Scientist: The target is a recombinase domain-containing protein: MEAATEAILQFLVNKRYIGRRHFPEKKLISSRTKWLSKEERRAFEKEYKTLLSENYLTRTKKRTGKGTEWHIALNPRKIREIYEVL

The starting antibody Fv, numbered sequentially along each chain, is: VH: QVQLVQSGAEVKKPGSSVKVSCKASGGNFTDYIMHWVRQAPGQGLEWIGRIFPDSGYTNYNQKFKGRATITADKSTSTAYMELSSLRSEDTAVYYCARSKMFSPYSGLYWGQGTLVTVSS VL: QIQLTQSPSSLSASVGDRVTITCSASSSVMFLYWYQQKPGKAPKAWIYYTDELESGVPSRFSGSGSGTDYTLTISSLQPEDFATYYCQQNYQGPRTFGGGTKVEIK

The two are predicted to dock like this:
Amino acid sequence: MEAATEAILQFLVNKRYIGRRHFPEKKLISSRTKWLSKEERRAFEKEYKTLLSENYLTRTKKRTGKGTEWHIALNPRKIREIYEVL
Amino acid sequence: QVQLVQSGAEVKKPGSSVKVSCKASGGNFTDYIMHWVRQAPGQGLEWIGRIFPDSGYTNYNQKFKGRATITADKSTSTAYMELSSLRSEDTAVYYCARSKMFSPYSGLYWGQGTLVTVSS
Amino acid sequence: QIQLTQSPSSLSASVGDRVTITCSASSSVMFLYWYQQKPGKAPKAWIYYTDELESGVPSRFSGSGSGTDYTLTISSLQPEDFATYYCQQNYQGPRTFGGGTKVEIK
Repeated sequence: MEAATEAILQFLVNKRYIGRRHFPEKKLISSRTKWLSKEERRAFEKEYKTLLSENYLTRTKKRTGKGTEWHIALNPRKIREIYEVL
Repeated sequence: QVQLVQSGAEVKKPGSSVKVSCKASGGNFTDYIMHWVRQAPGQGLEWIGRIFPDSGYTNYNQKFKGRATITADKSTSTAYMELSSLRSEDTAVYYCARSKMFSPYSGLYWGQGTLVTVSS
Repeated sequence: QIQLTQSPSSLSASVGDRVTITCSASSSVMFLYWYQQKPGKAPKAWIYYTDELESGVPSRFSGSGSGTDYTLTISSLQPEDFATYYCQQNYQGPRTFGGGTKVEIK
């Protein structure tokens, strides 16, 4: 598991973005991936796509002051699996 | 079933370093998280740190940061823990343990332990 | 980091007794793990996620709790249950263990 992935999962756990409470995806990802090398970023993006496809994270579109943006939360049905990597 | 077999007991002098190995057999090594935990004689358990063998990403207990180095070799399915600047209070049994990434049924499953004795 | 305080640190009990071990966290955790350790041997996984028994663990063992306060209970102590029991959390890094509870023959 990549360091940026743990940082994202830990933030969502600590701030209780689980189930219906979602956080802006772009803001969260950009703040945790700023310092990645090209190789590290590619590894993170592959892992992040798997988290979405395996339903560890849920996505929803929400209206913001600047249009519609993706928001993410932890899937409560996967919380045990998520804690095994934290 | 994954089995964890550790290197043999070691006797070290203060100020030296020790490197303990932990070979995993069975299963898929890169699906696991490899942990190191120690137990001083007659004492409780203390988590040292972990490695994700797939990425090489490590986390350390702050108490050991700067002295402990955890590595993994995917080609041999072996994790290593090196502890430097040894002191008498580092005398302990050192365990490797594994958990499985993203598993709904995973706690720590332990190797047999390696006694490290630090004496002058 | 989260500190786990086990109570009692040791106890003496007879075969057939009901035994309760407590683990208190310095801040709220989501769930707790328990390990059994016999002298000279590595710890064994015993209870996951507060109340789920590892395969092969007898039904006389149970776990419960929430927030900061957790228990392991043995309904009728057997000779093979004399060991030290450790609680463990992984809600917040670093992973931490309780100080252990030694269950001895009276």

All structures and outcomes here are computed rather than measured, and real binding may differ.

What does heavy F102I, in CDR-H3, do?

Colleague: It is predicted to be strongly deleterious. Heavy Phe102 lies against target Leu9, Leu51, Tyr56, Glu81 and Val85, a mostly hydrophobic patch. With isoleucine, the antibody has no reliable placement, perhaps because a smaller, branched side chain cannot cover what the ring does.

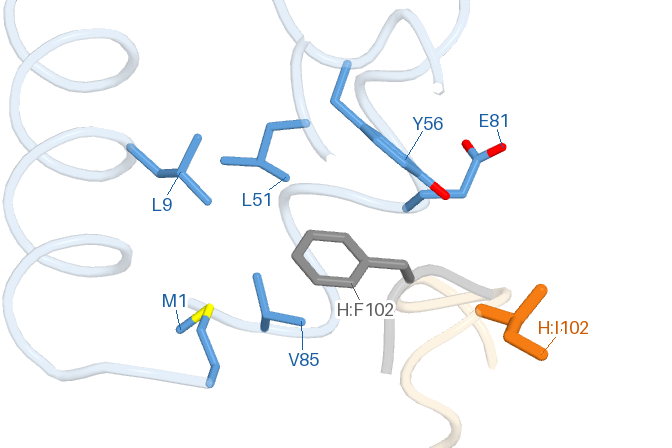
Heavy F102I laid onto the template's pose near target Leu9, Leu51, Tyr56 and Val85, with the old side chain gray, the new one orange and target residues blue. Here and below, any dashes link polar atoms that lie close in one sampled model; only those that persist from model to model count as bonds in the text.

Scientist: And light Y33F, in CDR-L1?

Colleague: That variant ranks far worse. Light Tyr33 hydrogen-bonds to target Glu84, and with phenylalanine the modelled complex becomes uncertain. Only the hydroxyl is removed, which suggests that this bond matters.

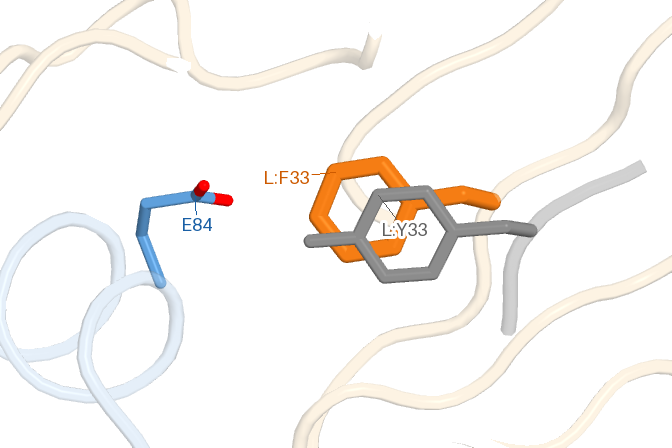
Light Y33F beside target Glu84.

Scientist: What about light E52D, in CDR-L2?

Colleague: The predicted effect is strongly negative. Light Glu52 forms a salt bridge with target Arg80, while the variant yields no dependable structure. Aspartate keeps the charge but is one carbon shorter, so it may lack the reach.

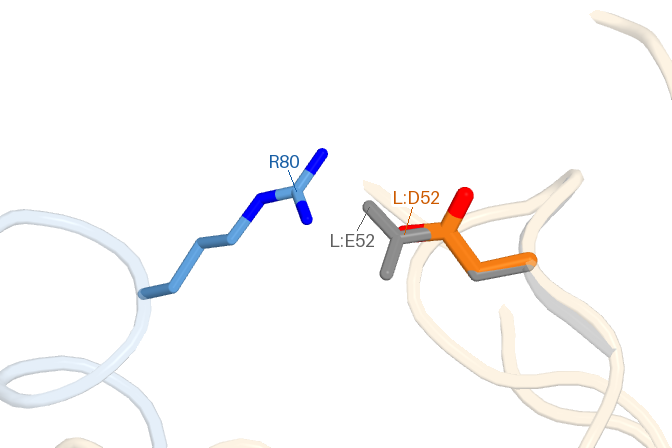
Light E52D overlaid on the template's pose, with target Arg80.

Scientist: How does heavy S55M, in CDR-H2, fare?

Colleague: It comes out far behind in the prediction. Heavy Ser55 hydrogen-bonds to the backbone of target Met1. Methionine lacks the hydroxyl and needs more room, and either could explain why the variant cannot be placed with confidence.

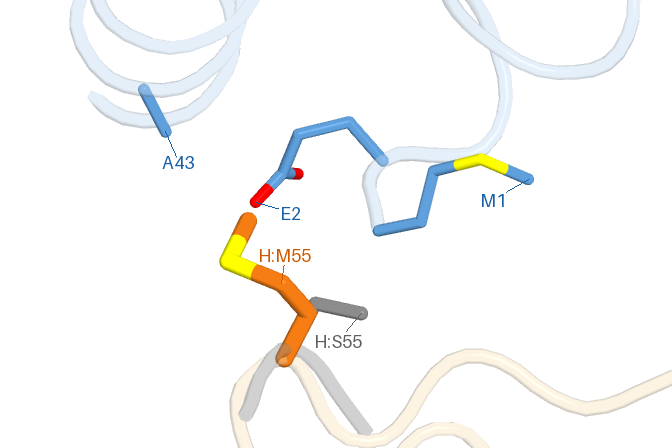
Heavy S55M laid onto the template's pose near target Met1, Glu2 and Ala43.

Scientist: What happens with light Y49I, in CDR-L2?

Colleague: It is expected to hurt a great deal. Light Tyr49 rests against target Arg80 and hydrogen-bonds to target Glu84. Isoleucine offers neither a flat face for the arginine nor a hydroxyl, though the structure is too uncertain to show its contacts.

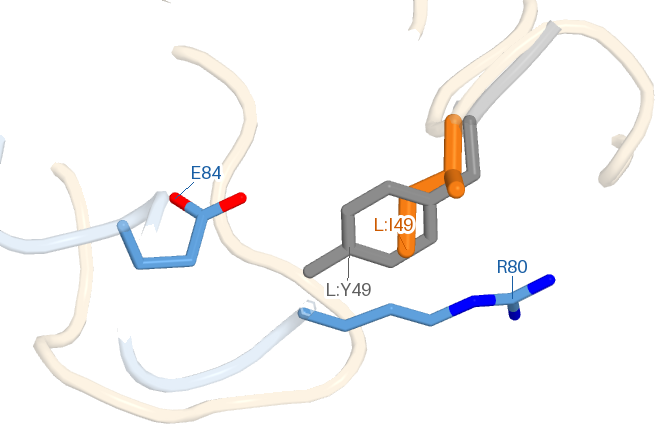
Light Y49I overlaid on the template's pose, with target Arg80 and Glu84.

Scientist: And heavy S103Y, in CDR-H3?

Colleague: It ranks much worse. Heavy Ser103 only grazes target Arg80, Glu81 and Glu84, and tyrosine leaves the docking unresolved. A large ring may crowd that helix, but such faint contacts do not establish the cause.

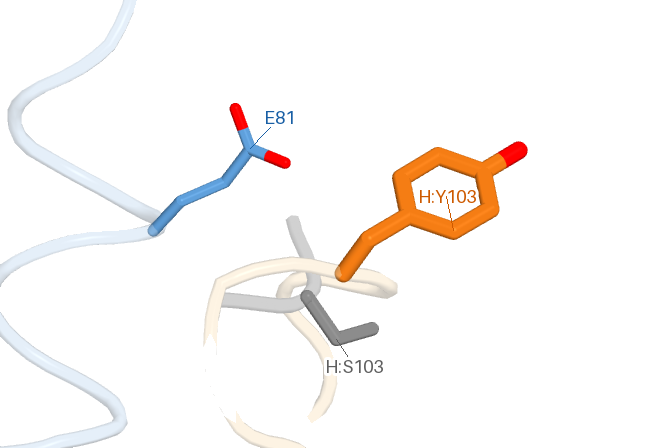
Heavy S103Y beside target Glu81.

Scientist: What does light Y49A do?

Colleague: This mutation is predicted to be highly deleterious. Alanine removes both the ring that meets target Arg80 and the hydroxyl that reaches target Glu84, and no trustworthy arrangement emerges. As with isoleucine, the missing aromatic surface is a plausible reason.

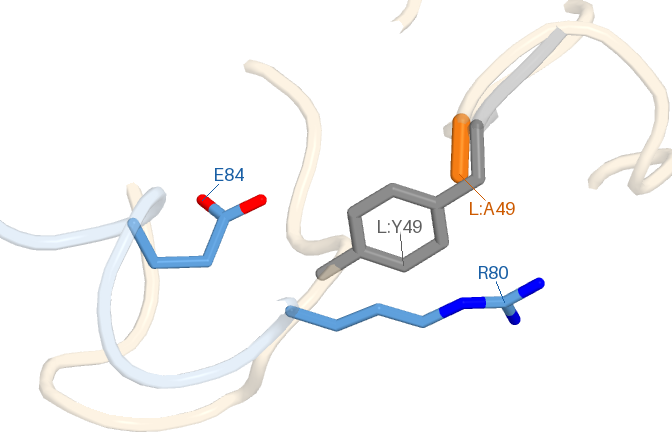
Light Y49A laid onto the template's pose near target Arg80 and Glu84.

Scientist: How about light R95Y, in CDR-L3?

Colleague: It falls far behind in the prediction. Light Arg95 makes only marginal contact with target Glu84 and Leu86, yet the variant has no clear pose. Its positive charge may suit the glutamate and the target's nearby C-terminus, although the contacts alone do not explain so large a drop.

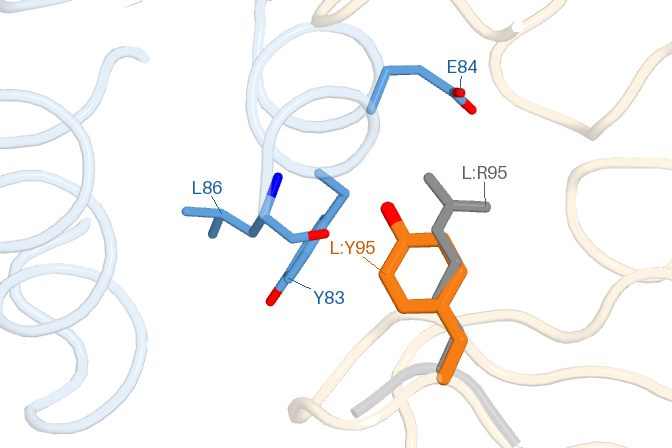
Light R95Y overlaid on the template's pose, with target Tyr83, Glu84 and Leu86.

Scientist: And light Y49W?

Colleague: It ranks better and becomes the template. Tryptophan keeps the packing against target Arg80 while giving up tyrosine's hydrogen bond to target Glu84. Together with isoleucine and alanine, this suggests that a broad aromatic face, a good partner for arginine's flat charged group, counts for more here than the hydroxyl.

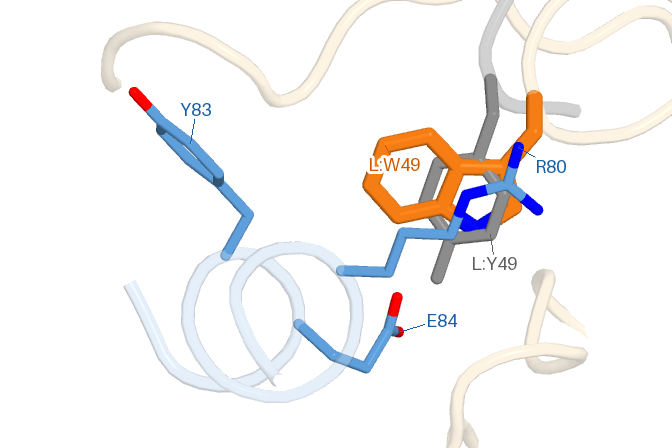
Light Y49W with target Arg80, Tyr83 and Glu84.

Scientist: On that template, what does light Y91L, in CDR-L3, do?

Colleague: The predicted effect is large and negative. Light Tyr91 sits against target Tyr83, and with leucine the complex is no longer reliably modelled. This template may depend on the contact between the two aromatic residues.

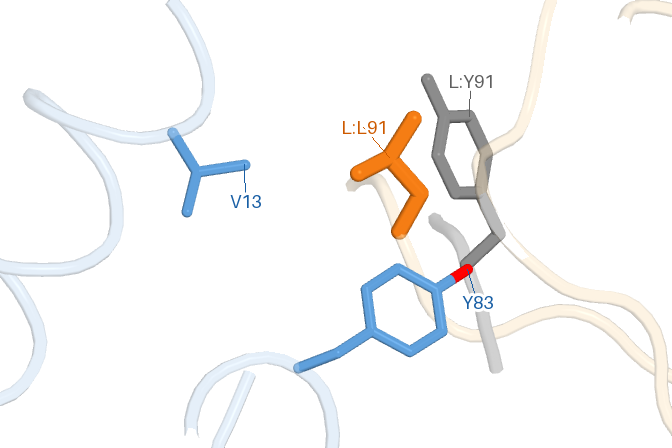
Light Y91L near target Val13 and Tyr83.

Scientist: What about heavy Y105K, in CDR-H3?

Colleague: It is predicted to be beneficial and joins light Y49W in the template. Neither tyrosine nor lysine touches the target consistently, so direct contacts do not explain the gain. Elsewhere, light Asn90 regains a hydrogen bond to the backbone of target Tyr83, also present in the starting design. An indirect effect through loop shape or charge is possible.

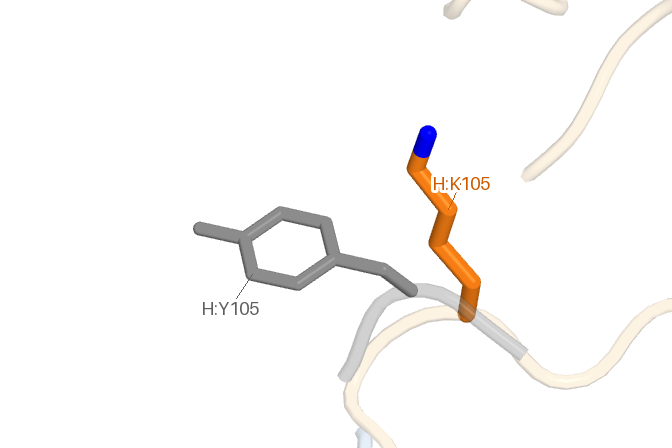
Heavy Y105K, with no target residue close enough to be drawn.

Scientist: How does heavy F52Y, in CDR-H2, compare?

Colleague: It ranks worse, so the template keeps phenylalanine. Heavy Phe52 contacts target Met1 and Val85. Tyrosine stays against Met1 and hydrogen-bonds to target Glu6 and the Val85 backbone, while heavy Asn59 also gains a bond to Glu6. However, heavy Arg50 loses its own bond to that backbone, so the hydroxyl may be displacing a better partner.

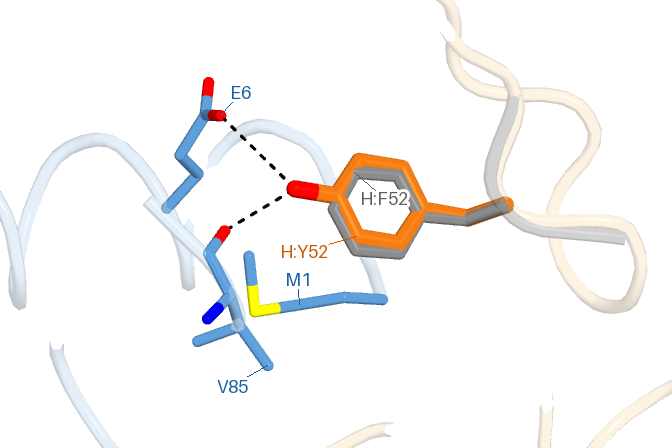
Heavy F52Y with target Met1, Glu6 and Val85.

Scientist: What does light Y91L do on the current template?

Colleague: Here it comes out ahead in the prediction and is carried forward. Leucine keeps the contact with target Tyr83, adds hydrophobic packing against target Val13, and hydrogen-bonds through its backbone to target Gln10. Heavy Met101 and Phe102 gain contact with target Met1, and heavy Ser106 bonds to target Glu84, while light Met30 and Trp49 lose contact with Tyr83.

Only heavy Y105K separates this variant from the earlier light Y91L variant. That mutation may let the interface settle in a way that accommodates leucine, though how is unclear.

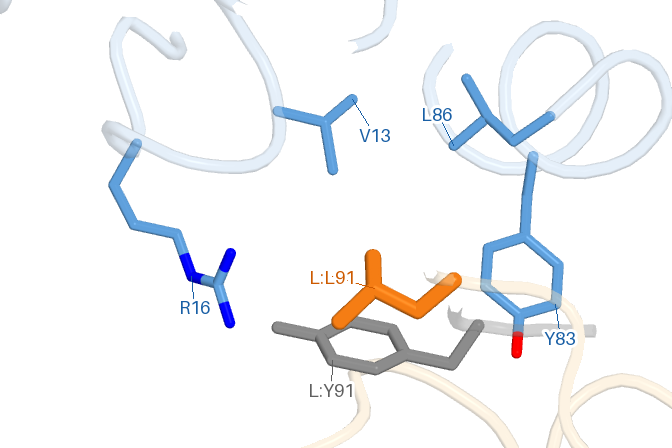
Light Y91L near target Val13, Arg16, Tyr83 and Leu86.

Scientist: And light W49D?

Colleague: It is expected to hurt severely. Light Trp49 lies against target Arg80, and aspartate leaves the antibody's position in doubt. An acid could in principle pair with arginine, but every substitution here is consistent with a need for an aromatic ring.

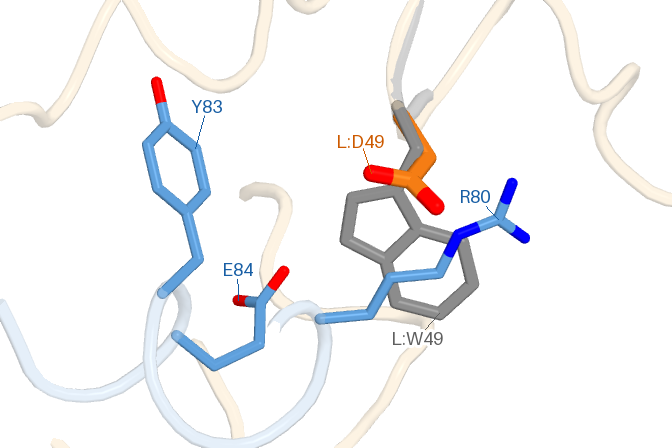
Light W49D laid onto the template's pose near target Arg80, Tyr83 and Glu84.

Scientist: What does heavy F52Y do on the current template?

Colleague: The predicted effect is again negative. Both rings contact target Met1, and tyrosine adds packing against target Glu6 and a hydrogen bond to the Val85 backbone. Light Met30 gains contact with target Arg16 and Tyr83, and light Asn90 bonds to the backbone of target Leu86.

In exchange, hydrogen bonds are lost from heavy Arg50 to the target's Val85 backbone, heavy Ser106 to target Glu84, and light Gln92 to target Asn14. The repeated loss at heavy Arg50 supports the idea of competition.

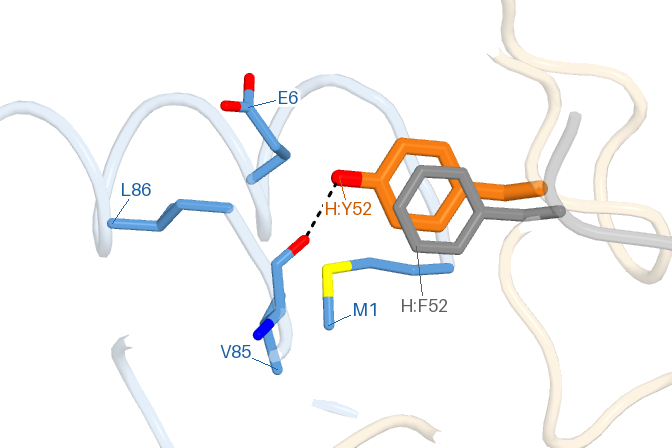
Heavy F52Y with target Met1, Glu6, Val85 and Leu86.

Scientist: Which design ranks best overall?

Colleague: The one with light Y49W + heavy Y105K + light Y91L. It ranks far better than the start, and its interface is predicted with confidence.

Its sequence is: VH: QVQLVQSGAEVKKPGSSVKVSCKASGGNFTDYIMHWVRQAPGQGLEWIGRIFPDSGYTNYNQKFKGRATITADKSTSTAYMELSSLRSEDTAVYYCARSKMFSPKSGLYWGQGTLVTVSS VL: QIQLTQSPSSLSASVGDRVTITCSASSSVMFLYWYQQKPGKAPKAWIYWTDELESGVPSRFSGSGSGTDYTLTISSLQPEDFATYYCQQNLQGPRTFGGGTKVEIK

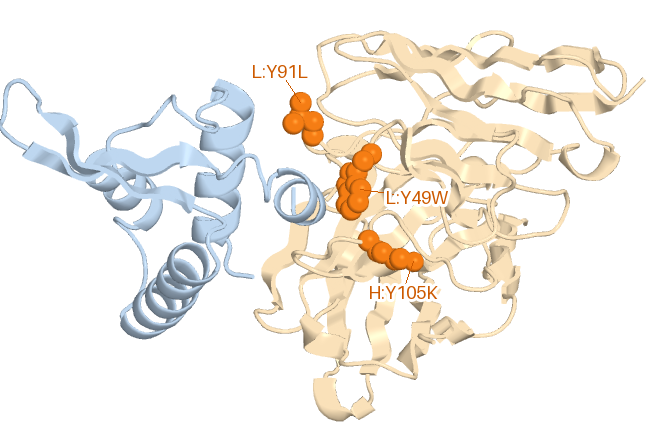
The whole final complex, with the target pale blue, the antibody pale orange and the side chains that differ from the start as orange spheres.

Scientist: What does this target want from a binder?

Colleague: The predictions favor phenylalanine at heavy 102 for the hydrophobic patch around target Leu9, Leu51, Tyr56 and Val85. For target Arg80, they favor an aromatic ring at light 49, preferably tryptophan, and the reach of glutamate at light 52. Target Glu84 is best served by the hydroxyl of light Tyr33. Light Arg95 is worth keeping too, and in the best design it bonds to the backbone of target Glu84 and Leu86.

At the target's N-terminus, they favor small, polar heavy Ser55 and nonpolar heavy Phe52, which leaves heavy Arg50 to link target Glu6 with the Val85 and Leu86 backbone. Leucine at light 91 suits target Val13 and Tyr83, but among these variants only alongside heavy Lys105.

They argue against aliphatic or acidic residues at light 49, bulky replacements for the serines at heavy 55 and 103, and a hydroxyl at heavy 52, where new hydrogen bonds appear to come at the cost of existing ones.